An arginine on a helix, with a long stalk to pack against and a charged tip to pair with, marks this site on a histidine kinase from Nitrobacter. The binder is a nanobody. Computation, not measurement, supplies every structure here and every verdict on whether a swap strengthens binding, weakens it or leaves it alone.

Target sequence: MSRLTIEQRSSESARELGDESFMSAAELRNYVMQTEMAKASKDVRSGQAENARAELIRSLTQPVAVTPEKIAEIKRRVLGQLKSAAVRGDKEVLVMRFPNALCTDKGRSLNNLEKEWPSTLMGRPLQAFEFWRDHLQPQGYGLKAIIVDWPQGLPGDIGFFLTWDVNR

Starting nanobody: EVQLVESGGGLVQAGGSLRLSCAASGSISSILSMGWYRQAPGKQRVVVASIFNDGDTYYSNSVKGRFTISRDNAKNTVYLQMNSLKPEDTAVYYCWLIDSDESNYWGQGTQVTVSS

The two are predicted to dock like this:
Amino acid sequence: MSRLTIEQRSSESARELGDESFMSAAELRNYVMQTEMAKASKDVRSGQAENARAELIRSLTQPVAVTPEKIAEIKRRVLGQLKSAAVRGDKEVLVMRFPNALCTDKGRSLNNLEKEWPSTLMGRPLQAFEFWRDHLQPQGYGLKAIIVDWPQGLPGDIGFFLTWDVNR
Amino acid sequence: EVQLVESGGGLVQAGGSLRLSCAASGSISSILSMGWYRQAPGKQRVVVASIFNDGDTYYSNSVKGRFTISRDNAKNTVYLQMNSLKPEDTAVYYCWLIDSDESNYWGQGTQVTVSS
């Protein structure tokens, strides 16, 4: 196999995973990095950081087709992330982070622990919640949804964390 | 401060057409995306179509080929041409906008009813 074939396959795998309900670990790290760079460079604006944030928002607002094969791939990747986190002694793993603009109420019901908060989800965050409910919750995995940053004291992004202690 | 006003909903026979309009007004930062969501009774609000700041469009699989989204950038107005309507298209259609400051805005919704 040529080096280009391996690199193309790696890139195609990242794109396929990027078309799924949950973000890959690489997509999450990239999202967080670009978000922090955009915040840090607000006085000296970077067109690259603004474009990258906009592209993540575009991606998050577009639901993706979910086939049985994609479901199986997502489950294997997520379980691998959980196993790796458990080996490190972690009790949870971040699997998605998204702007509160992807909630119809900007995260208010979620932050207030209101029972109907999932009905406020849109786009890929909604798909991620449904994936958990349908494919992970029956296997005993929990989902924690919280506001993960508070820019200027106001609610920021939402994070989805998977937990493997059902009673937590 | 941003207001979204939808129009063009109504009752139509299956196979018919409707055109929805949504005008955005107020103090609008750069628009990142505008589009349409719909909510059928007892269901979640789901995306129908959207158009992004670079002109790229998205359509859900259920409407692709039948619906067309377009935008008049000068008027901050988005349109949804709905052709070959089916009873399963019956829903409240909401205009939606997200700006470059990541604020989101919703219209009050317009009812579309497709009778068989």
């Amino acid at each position: 196999m040529s080096r280009l074939t391996i690199e193309q396959r790696s890139s195609e795998s990242a794109r396929e995973l990027g078309d799924e309900s949950f973000m890959s670990a690489a997509e999450l790290r990239n999202y967080v990095m670009q978000t922090e760079m955009a915040k840090a460079s607000k006085d000296v604006r970077s067109g690259q950081a603004e474009n990258a944030r906009a592209e993540l928002i575009r991606s998050l607002t577009q639901p993706v087709a979910v086939t049985p094969e994609k479901i199986a791939e997502i489950k294997r990747r997520v379980l691998g992330q959980l196993k790796s986190a458990a080996v490190r002694g972690d009790k949870e793993v971040l699997v998605m982070r998204f702007p509160n603009a992807l909630c119809t109420d900007k995260g208010r019901s979620l932050n207030n622990l209101e029972k109907e908060w999932p009905s406020t989800l849109m786009g890929r965050p909604l798909q991620a919640f449904e994936f958990w409910r349908d494919h992970l919750q029956p296997q005993g995995y929990g989902l924690k949804a919280i506001i993960v940053d508070w820019p200027q004291g106001l609610p920021g992004d939402i994070g989805f964390f998977l937990t493997w202690d059902v009673n937590r | 401060e941003v207001q979204l006003v939808e129009s063009g909903g109504g009752l139509v026979q299956a196979g018919g057409s409707l055109r929805l309009s949504c005008a955005a007004s107020g103090s609008i930062s750069s628009i990142l995306s505008m589009g349409w969501y719909r909510q059928a009774p007892g269901k979640q609000r789901v995306v129908v179509a959207s158009i992004f700041n670079d002109g790229d469009t998205y359509y859900s699989n259920s409407v692709k080929g039948r619906f067309t989204i377009s935008r008049d950038n000068a008027k901050n107005t988005v349109y949804l041409q709905m052709n070959s309507l089916k009873p399963e298209d019956t829903a409240v259609y909401y205009c939606w906008l997200i700006d470059s400051d990541e604020s989101n805005y919703w219209g009050q919704g317009t009812q579309v009813t497709v009778s068989s």

Numbering runs sequentially along each chain, not by an antibody scheme, and all swaps are in the binder. The arginine is target Arg58, which shares its helix with Ala54, Ile57 and Thr61. The starting design is the current lead until a variant beats it.

## Trial 1

Binder Phe52, in CDR2, packs against target Arg58 and Asp56 forms a salt bridge with it, while Ser103 in CDR3 grazes target Lys106. What follows from p.Phe52Leu, p.Asp56Ser and p.Ser103Asn?

The combination is computed to be highly favorable and becomes the current lead. Leu52 rests on target Arg58 and Gln62, and Asn103 hydrogen-bonds to Lys106. Binder Ser33 gains a hydrogen bond to target Thr61, and binder Tyr37 one to the Gly123 backbone. Closer seating may outweigh the loss of salt bridges from binder positions 54 and 56, though no single swap can be credited.

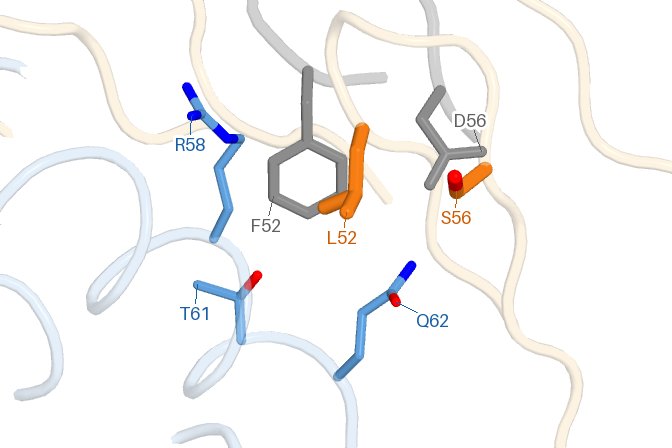
The swaps p.Phe52Leu and p.Asp56Ser near target Arg58, Thr61 and Gln62, with old side chains gray, new ones orange and target residues blue. In every panel, a dashed line is a polar contact in that particular model; a bond that most other predictions lack is treated as absent in the text.

## Trial 2

In CDR2, Ser50 hydrogen-bonds to target Gln62, Leu52 lies against Arg58 and Gln62, and Tyr58 covers Gln62 and Pro63. How does the binder take p.Ser50Gly, p.Leu52Ile and p.Tyr58Phe?

These swaps are computed to be strongly unfavorable. The pose shifts: Gly50 has no stable contact, Ile52 keeps only target Arg58, and Phe58 leaves Pro63 for Arg58, Thr61 and Gln62. The bonds from binder Ser33 and Tyr37 vanish. Removing hydroxyls and moving a branch point may together unseat the loop.

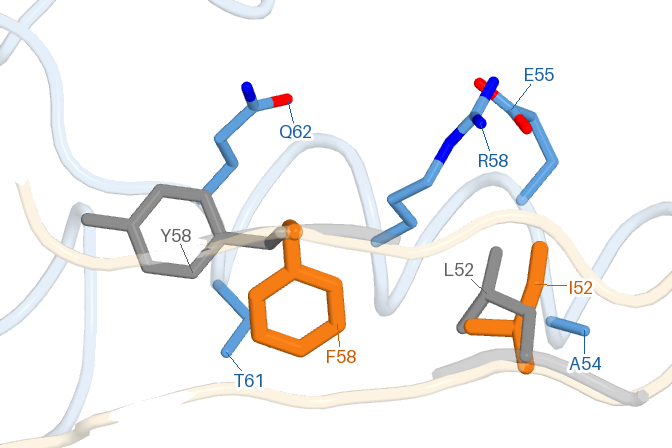
The swaps p.Tyr58Phe and p.Leu52Ile near target Arg58, Thr61 and Gln62, with the old binder laid onto the new pose.

## Trial 3

CDR1's Leu32 touches target Ala54, Ile57 and Arg58, Ser33 bonds to Thr61, and CDR3's Asn103 bonds to Lys106. What do p.Leu32Pro, p.Ser33Ala and p.Asn103Asp bring?

The result is computed to be unfavorable. Asp103 makes a salt bridge with target Lys106, but Pro32 reaches only Arg58, and Ala33 touches Thr61 without a hydrogen bond. An added charge pair apparently cannot repay a looser hold on the helix.

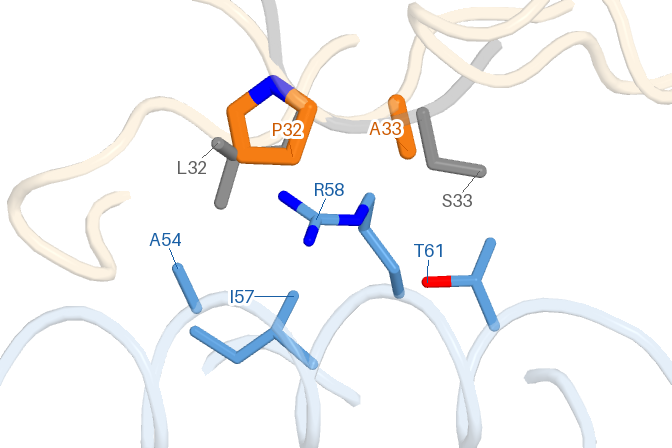
The swaps p.Leu32Pro and p.Ser33Ala beside target Ala54, Ile57, Arg58 and Thr61.

## Trial 4

While Leu32 lies on the helix, Asn104 in CDR3 hydrogen-bonds to the backbone of target Ala101 and Cys103 and touches Thr104. Where do p.Leu32Arg and p.Asn104Val lead?

They are computed to be very unfavorable, with no reliable binding pose. Valine has no side-chain amide to bond with a backbone, and arginine would bring positive charge near target Arg53 and Arg58. Either could be responsible.

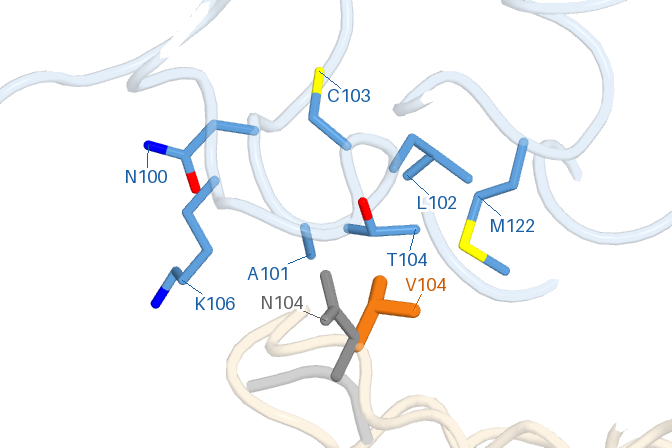
The swap p.Asn104Val near target Ala101, Cys103 and Thr104, with the variant laid onto the earlier pose.

## Trial 5

What if p.Leu32Trp enlarges the side chain against target Ala54, Ile57 and Arg58, while p.Tyr58Ile replaces the ring over Gln62 and Pro63?

This pair is computed to be heavily unfavorable, and the binder cannot be placed with confidence. Tryptophan may crowd the helix, and isoleucine lacks the flat face that lets an aromatic ring pack well against proline.

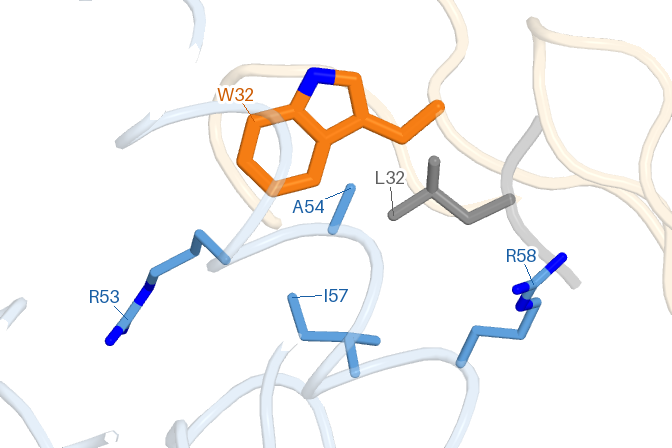
The swap p.Leu32Trp beside target Arg53, Ala54, Ile57 and Arg58.

## Trial 6

Binder Asn53, in CDR2, just brushes target Arg58, and Asn103 hydrogen-bonds to Lys106. What is the effect of p.Asn53Gly with p.Asn103Thr?

The change is computed to be roughly neutral, so the current lead stays. Gly53 makes no lasting contact and Thr103 only skims target Lys106. Neither asparagine seems essential here, perhaps because bonds to flexible, exposed side chains compete with water.

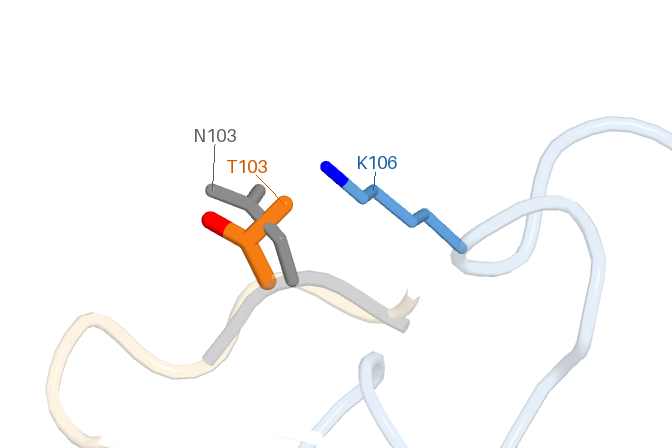
The swap p.Asn103Thr beside target Lys106.

## Trial 7

Leu32 meets the target helix, Tyr58 covers Gln62 and Pro63, and Asn104 holds the backbone of Ala101 and Cys103. How do p.Leu32Ile, p.Tyr58Glu and p.Asn104His fare together?

Their joint effect is computed to be severely unfavorable, leaving no trustworthy pose. Glutamate would put a charge where a ring packed, and histidine may not reproduce asparagine's bonding geometry. With those alongside it, the milder swap at 32 cannot be judged.

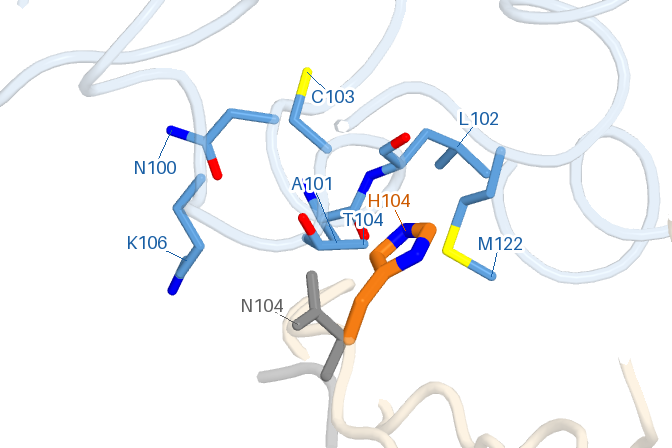
The swap p.Asn104His near target Ala101, Cys103 and Thr104, with the variant laid onto the earlier pose.

## Trial 8

Leu52 sits on target Arg58 and Gln62, and CDR3's Ile98 on Ile57 and Ala101. What happens when p.Leu52Ile and p.Ile98Leu exchange one isomer for the other?

The exchange is computed to be sharply unfavorable. In a shifted pose, Ile52 has no steady partner, Leu98 keeps only target Ile57, and backbone bonds to target Gly123 and Cys103 are lost. Size and hydrophobicity are unchanged, so branching probably matters at one or both positions.

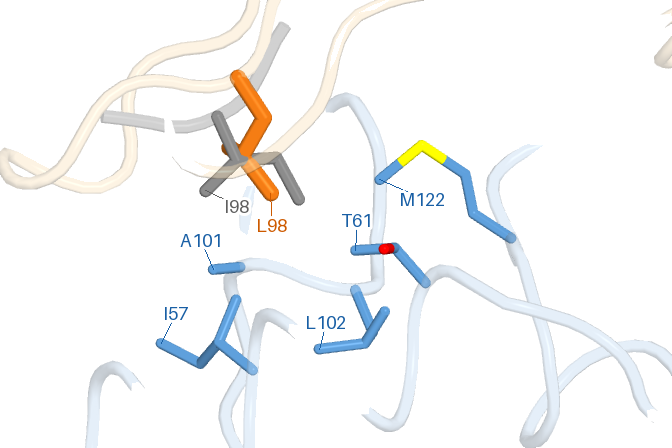
The swap p.Ile98Leu among target Ile57, Thr61, Ala101, Leu102 and Met122.

## Trial 9

Besides Leu52 on target Arg58 and Gln62, the current lead has Ser56 grazing Gln62 and Asn103 bonded to Lys106. What comes of p.Leu52Trp, p.Ser56Asp and p.Asn103Ser?

Overall, the swaps are computed to be about neutral and are not kept. Trp52 packs on target Ile57 and Arg58, Asp56 regains its salt bridge, and framework Gln44 bonds to the target Pro118 backbone. Meanwhile Ser103 lets go of Lys106, Ser33 of Thr61 and Leu32 of Ile57. Gains and losses seem to cancel.

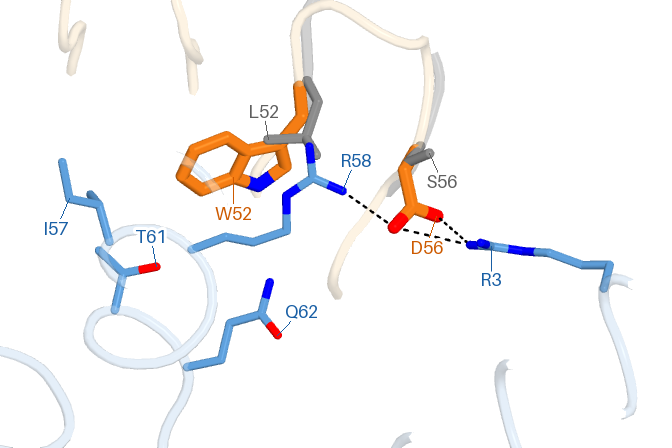
The swaps p.Leu52Trp and p.Ser56Asp near target Ile57, Arg58 and Gln62, with the old binder laid onto the new pose.

## Trial 10

With Leu32 spanning target Ala54, Ile57 and Arg58, and Asn53 at the fringe of Arg58, what do p.Leu32Pro and p.Asn53Met do?

The outcome is computed to be deeply unfavorable, and no convincing pose emerges. Proline covered less of the helix in trial 3 and may distort CDR1. That variant still docked, however, so methionine may add to the trouble.

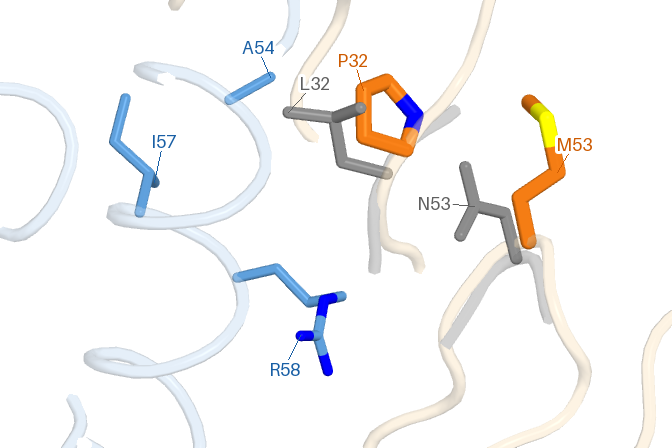
The swaps p.Leu32Pro and p.Asn53Met near target Ala54, Ile57 and Arg58.

## Trial 11

Binder Leu32 and Leu52 both touch target Arg58, the first also reaching Ala54 and Ile57, the second Gln62. How do p.Leu32Ile and p.Leu52Asn change matters?

Together they are computed to be favorable, and this variant becomes the current lead. Ile32 keeps target Ala54 and Ile57. Asn52 packs against Arg58 and hydrogen-bonds to its backbone, while binder Asp54 recovers its salt bridge to that arginine. A compact amide plausibly suits this spot by adding a bond without bulk, although the two swaps are not separated.

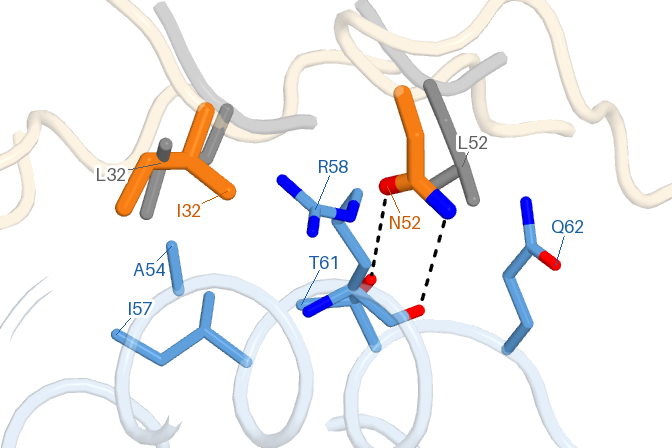
The swaps p.Leu32Ile and p.Leu52Asn beside target Ala54, Ile57, Arg58 and Gln62.

## Trial 12

Ser33 bonds to target Thr61, CDR3's Trp96 packs on Thr61 and Met122, and Asn104 bonds to the Ala101 and Cys103 backbone. What is the verdict on p.Ser33Phe, p.Trp96Thr and p.Asn104Ser?

The set is computed to be extremely unfavorable, without a dependable pose. Phenylalanine may not fit where serine did, threonine would leave much of tryptophan's space empty, and serine may be too short to reach the target backbone.

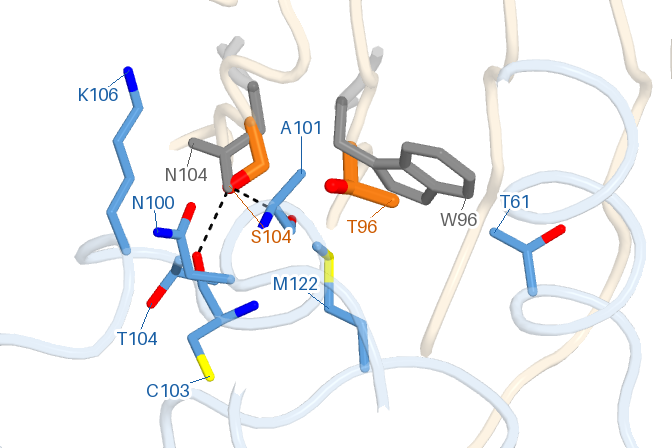
The swaps p.Asn104Ser and p.Trp96Thr near target Thr61, Ala101, Cys103 and Met122.

## Trial 13

Asn52 holds the backbone of target Arg58, and Ile98 nestles among Ile57, Ala101 and Leu102. How does the interface respond to p.Asn52Arg and p.Ile98Trp?

Here the response is computed to be strongly unfavorable, and the binder finds no clear placement. Arg52 would face another positive charge, and Trp98 probably overfills the hydrophobic patch that isoleucine occupies.

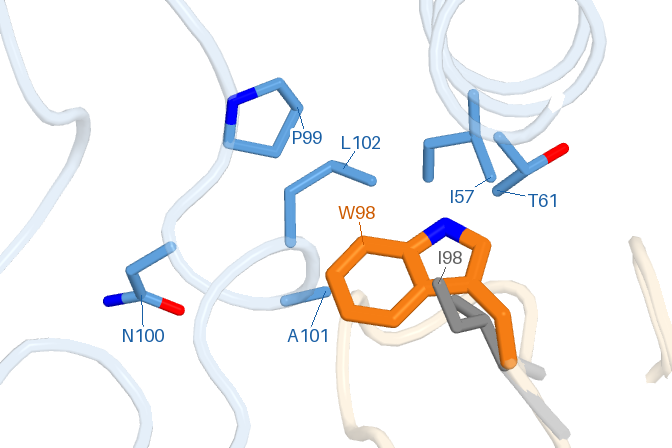
The swap p.Ile98Trp near target Ile57, Ala101 and Leu102, with the variant laid onto the earlier pose.

## Trial 14

Ser33 meets target Thr61, Tyr58 meets Gln62 and Pro63, and Ile98 meets Ile57, Ala101 and Leu102. What results from p.Ser33Tyr, p.Tyr58Val and p.Ile98Gly?

All three together are computed to be very unfavorable, and the pose becomes uncertain. Tyrosine likely crowds target Thr61, while valine and glycine strip away packing surface. Their separate costs are unknown.

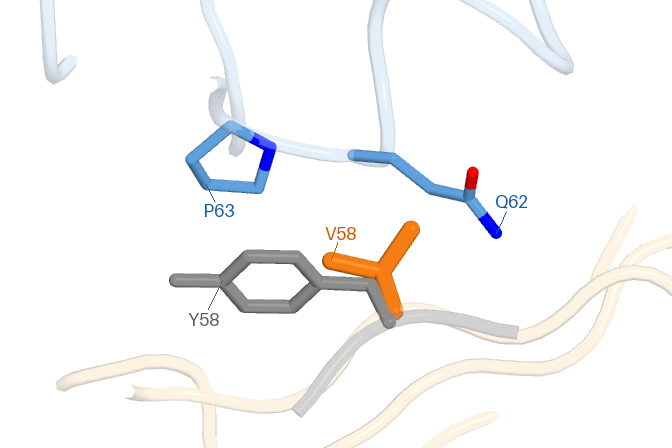
The swap p.Tyr58Val beside target Gln62 and Pro63, with the variant laid onto the earlier pose.

## Trial 15

In the current lead, Asn52 and Asn53 both hydrogen-bond to target Arg58, the former to its backbone. Where do p.Asn52Tyr and p.Asn53Ser leave the design?

The swaps are computed to be highly unfavorable. Tyr52 packs on target Arg58 and Gln62 without the backbone bond, and Ser53 has no regular contact. Binder Ser33 loses Thr61 and Tyr37 loses its bond to Gly123, suggesting that the ring props the surfaces apart.

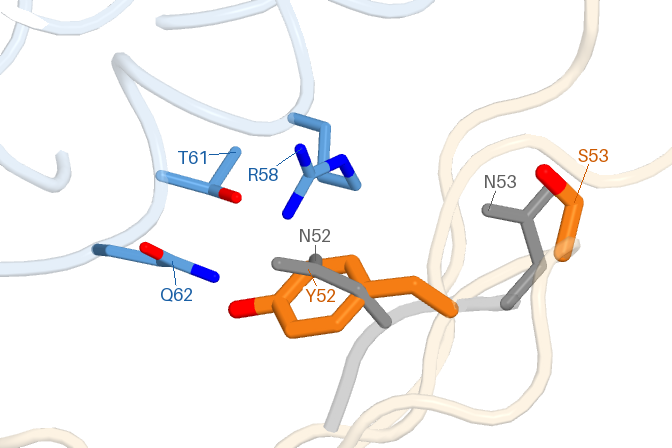
The swaps p.Asn52Tyr and p.Asn53Ser near target Arg58, Thr61 and Gln62.

## Trial 16

What about p.Asn52His, at the bond to target Arg58's backbone, combined with p.Asn103Ser, at the bond to Lys106?

This variant is computed to be unfavorable. His52 still packs on target Arg58 but bonds to Gln62 instead, Ser103 merely grazes Lys106, and Ser33 again parts from Thr61. Since losing the Lys106 bond was tolerated in trial 6, the ring is the likelier cause.

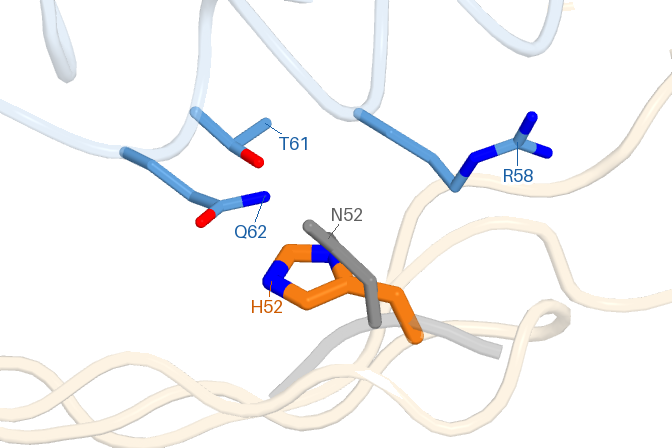
The swap p.Asn52His near target Arg58, Thr61 and Gln62.

## Trial 17

Asn52 bonds to target Arg58, and the backbone of Ser56 now bonds to Gln62. How do p.Asn52Trp and p.Ser56Asp compare?

The pair is computed to be unfavorable. Trp52 packs on target Arg58 and Asp56 forms a salt bridge with it, but Ile32 leaves Ala54 and Ile57, and Ser33 loses its bond to Thr61. A similar trade broke even in trial 9, but this current lead also has Asn52's backbone bond to lose.

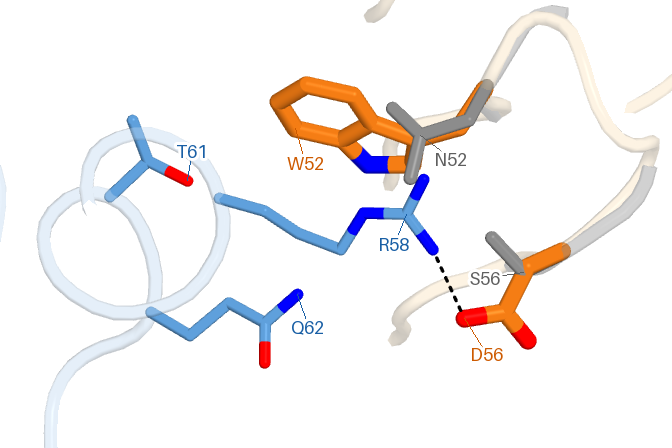
The swaps p.Asn52Trp and p.Ser56Asp near target Arg58, Thr61 and Gln62, with the old binder laid onto the new pose.

## What the target wants

The best design comes from trial 11 and carries p.Leu32Ile, p.Phe52Asn, p.Asp56Ser and p.Ser103Asn. Its modelled interface is confident, and it is predicted to bind far better than the start.

Final nanobody: EVQLVESGGGLVQAGGSLRLSCAASGSISSIISMGWYRQAPGKQRVVVASINNDGSTYYSNSVKGRFTISRDNAKNTVYLQMNSLKPEDTAVYYCWLIDSDENNYWGQGTQVTVSS

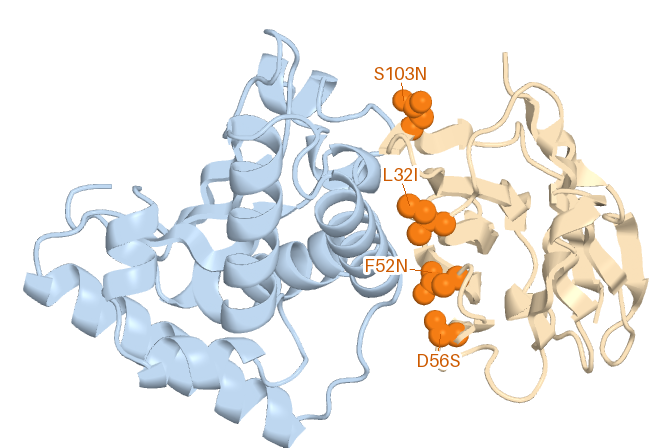
The whole final complex, with the target pale blue, the binder pale orange and side chains that differ from the start as orange spheres.

The predictions favor a close fit along the target helix. That means isoleucine or leucine at binder position 32 for Ala54 and Ile57, a small hydroxyl at 33 for Thr61, and asparagine at 52 for the Arg58 backbone, with binder Asp54 meeting that arginine's charge.

Around this core, they favor keeping binder Tyr58 over target Pro63, Trp96 on Thr61 and Met122, Ile98 in its hydrophobic patch, and Asn104 against the backbone of Ala101 and Cys103. Binder position 103 appears more forgiving. These preferences are inferred from combined swaps.

Best avoided are proline, arginine or tryptophan at binder position 32, bulk at 33, and isoleucine or arginine at 52. Every ring tried at 52 goes with a missing bond between binder Ser33 and target Thr61, and no added salt bridge brings a predicted gain when that hold on the helix is lost.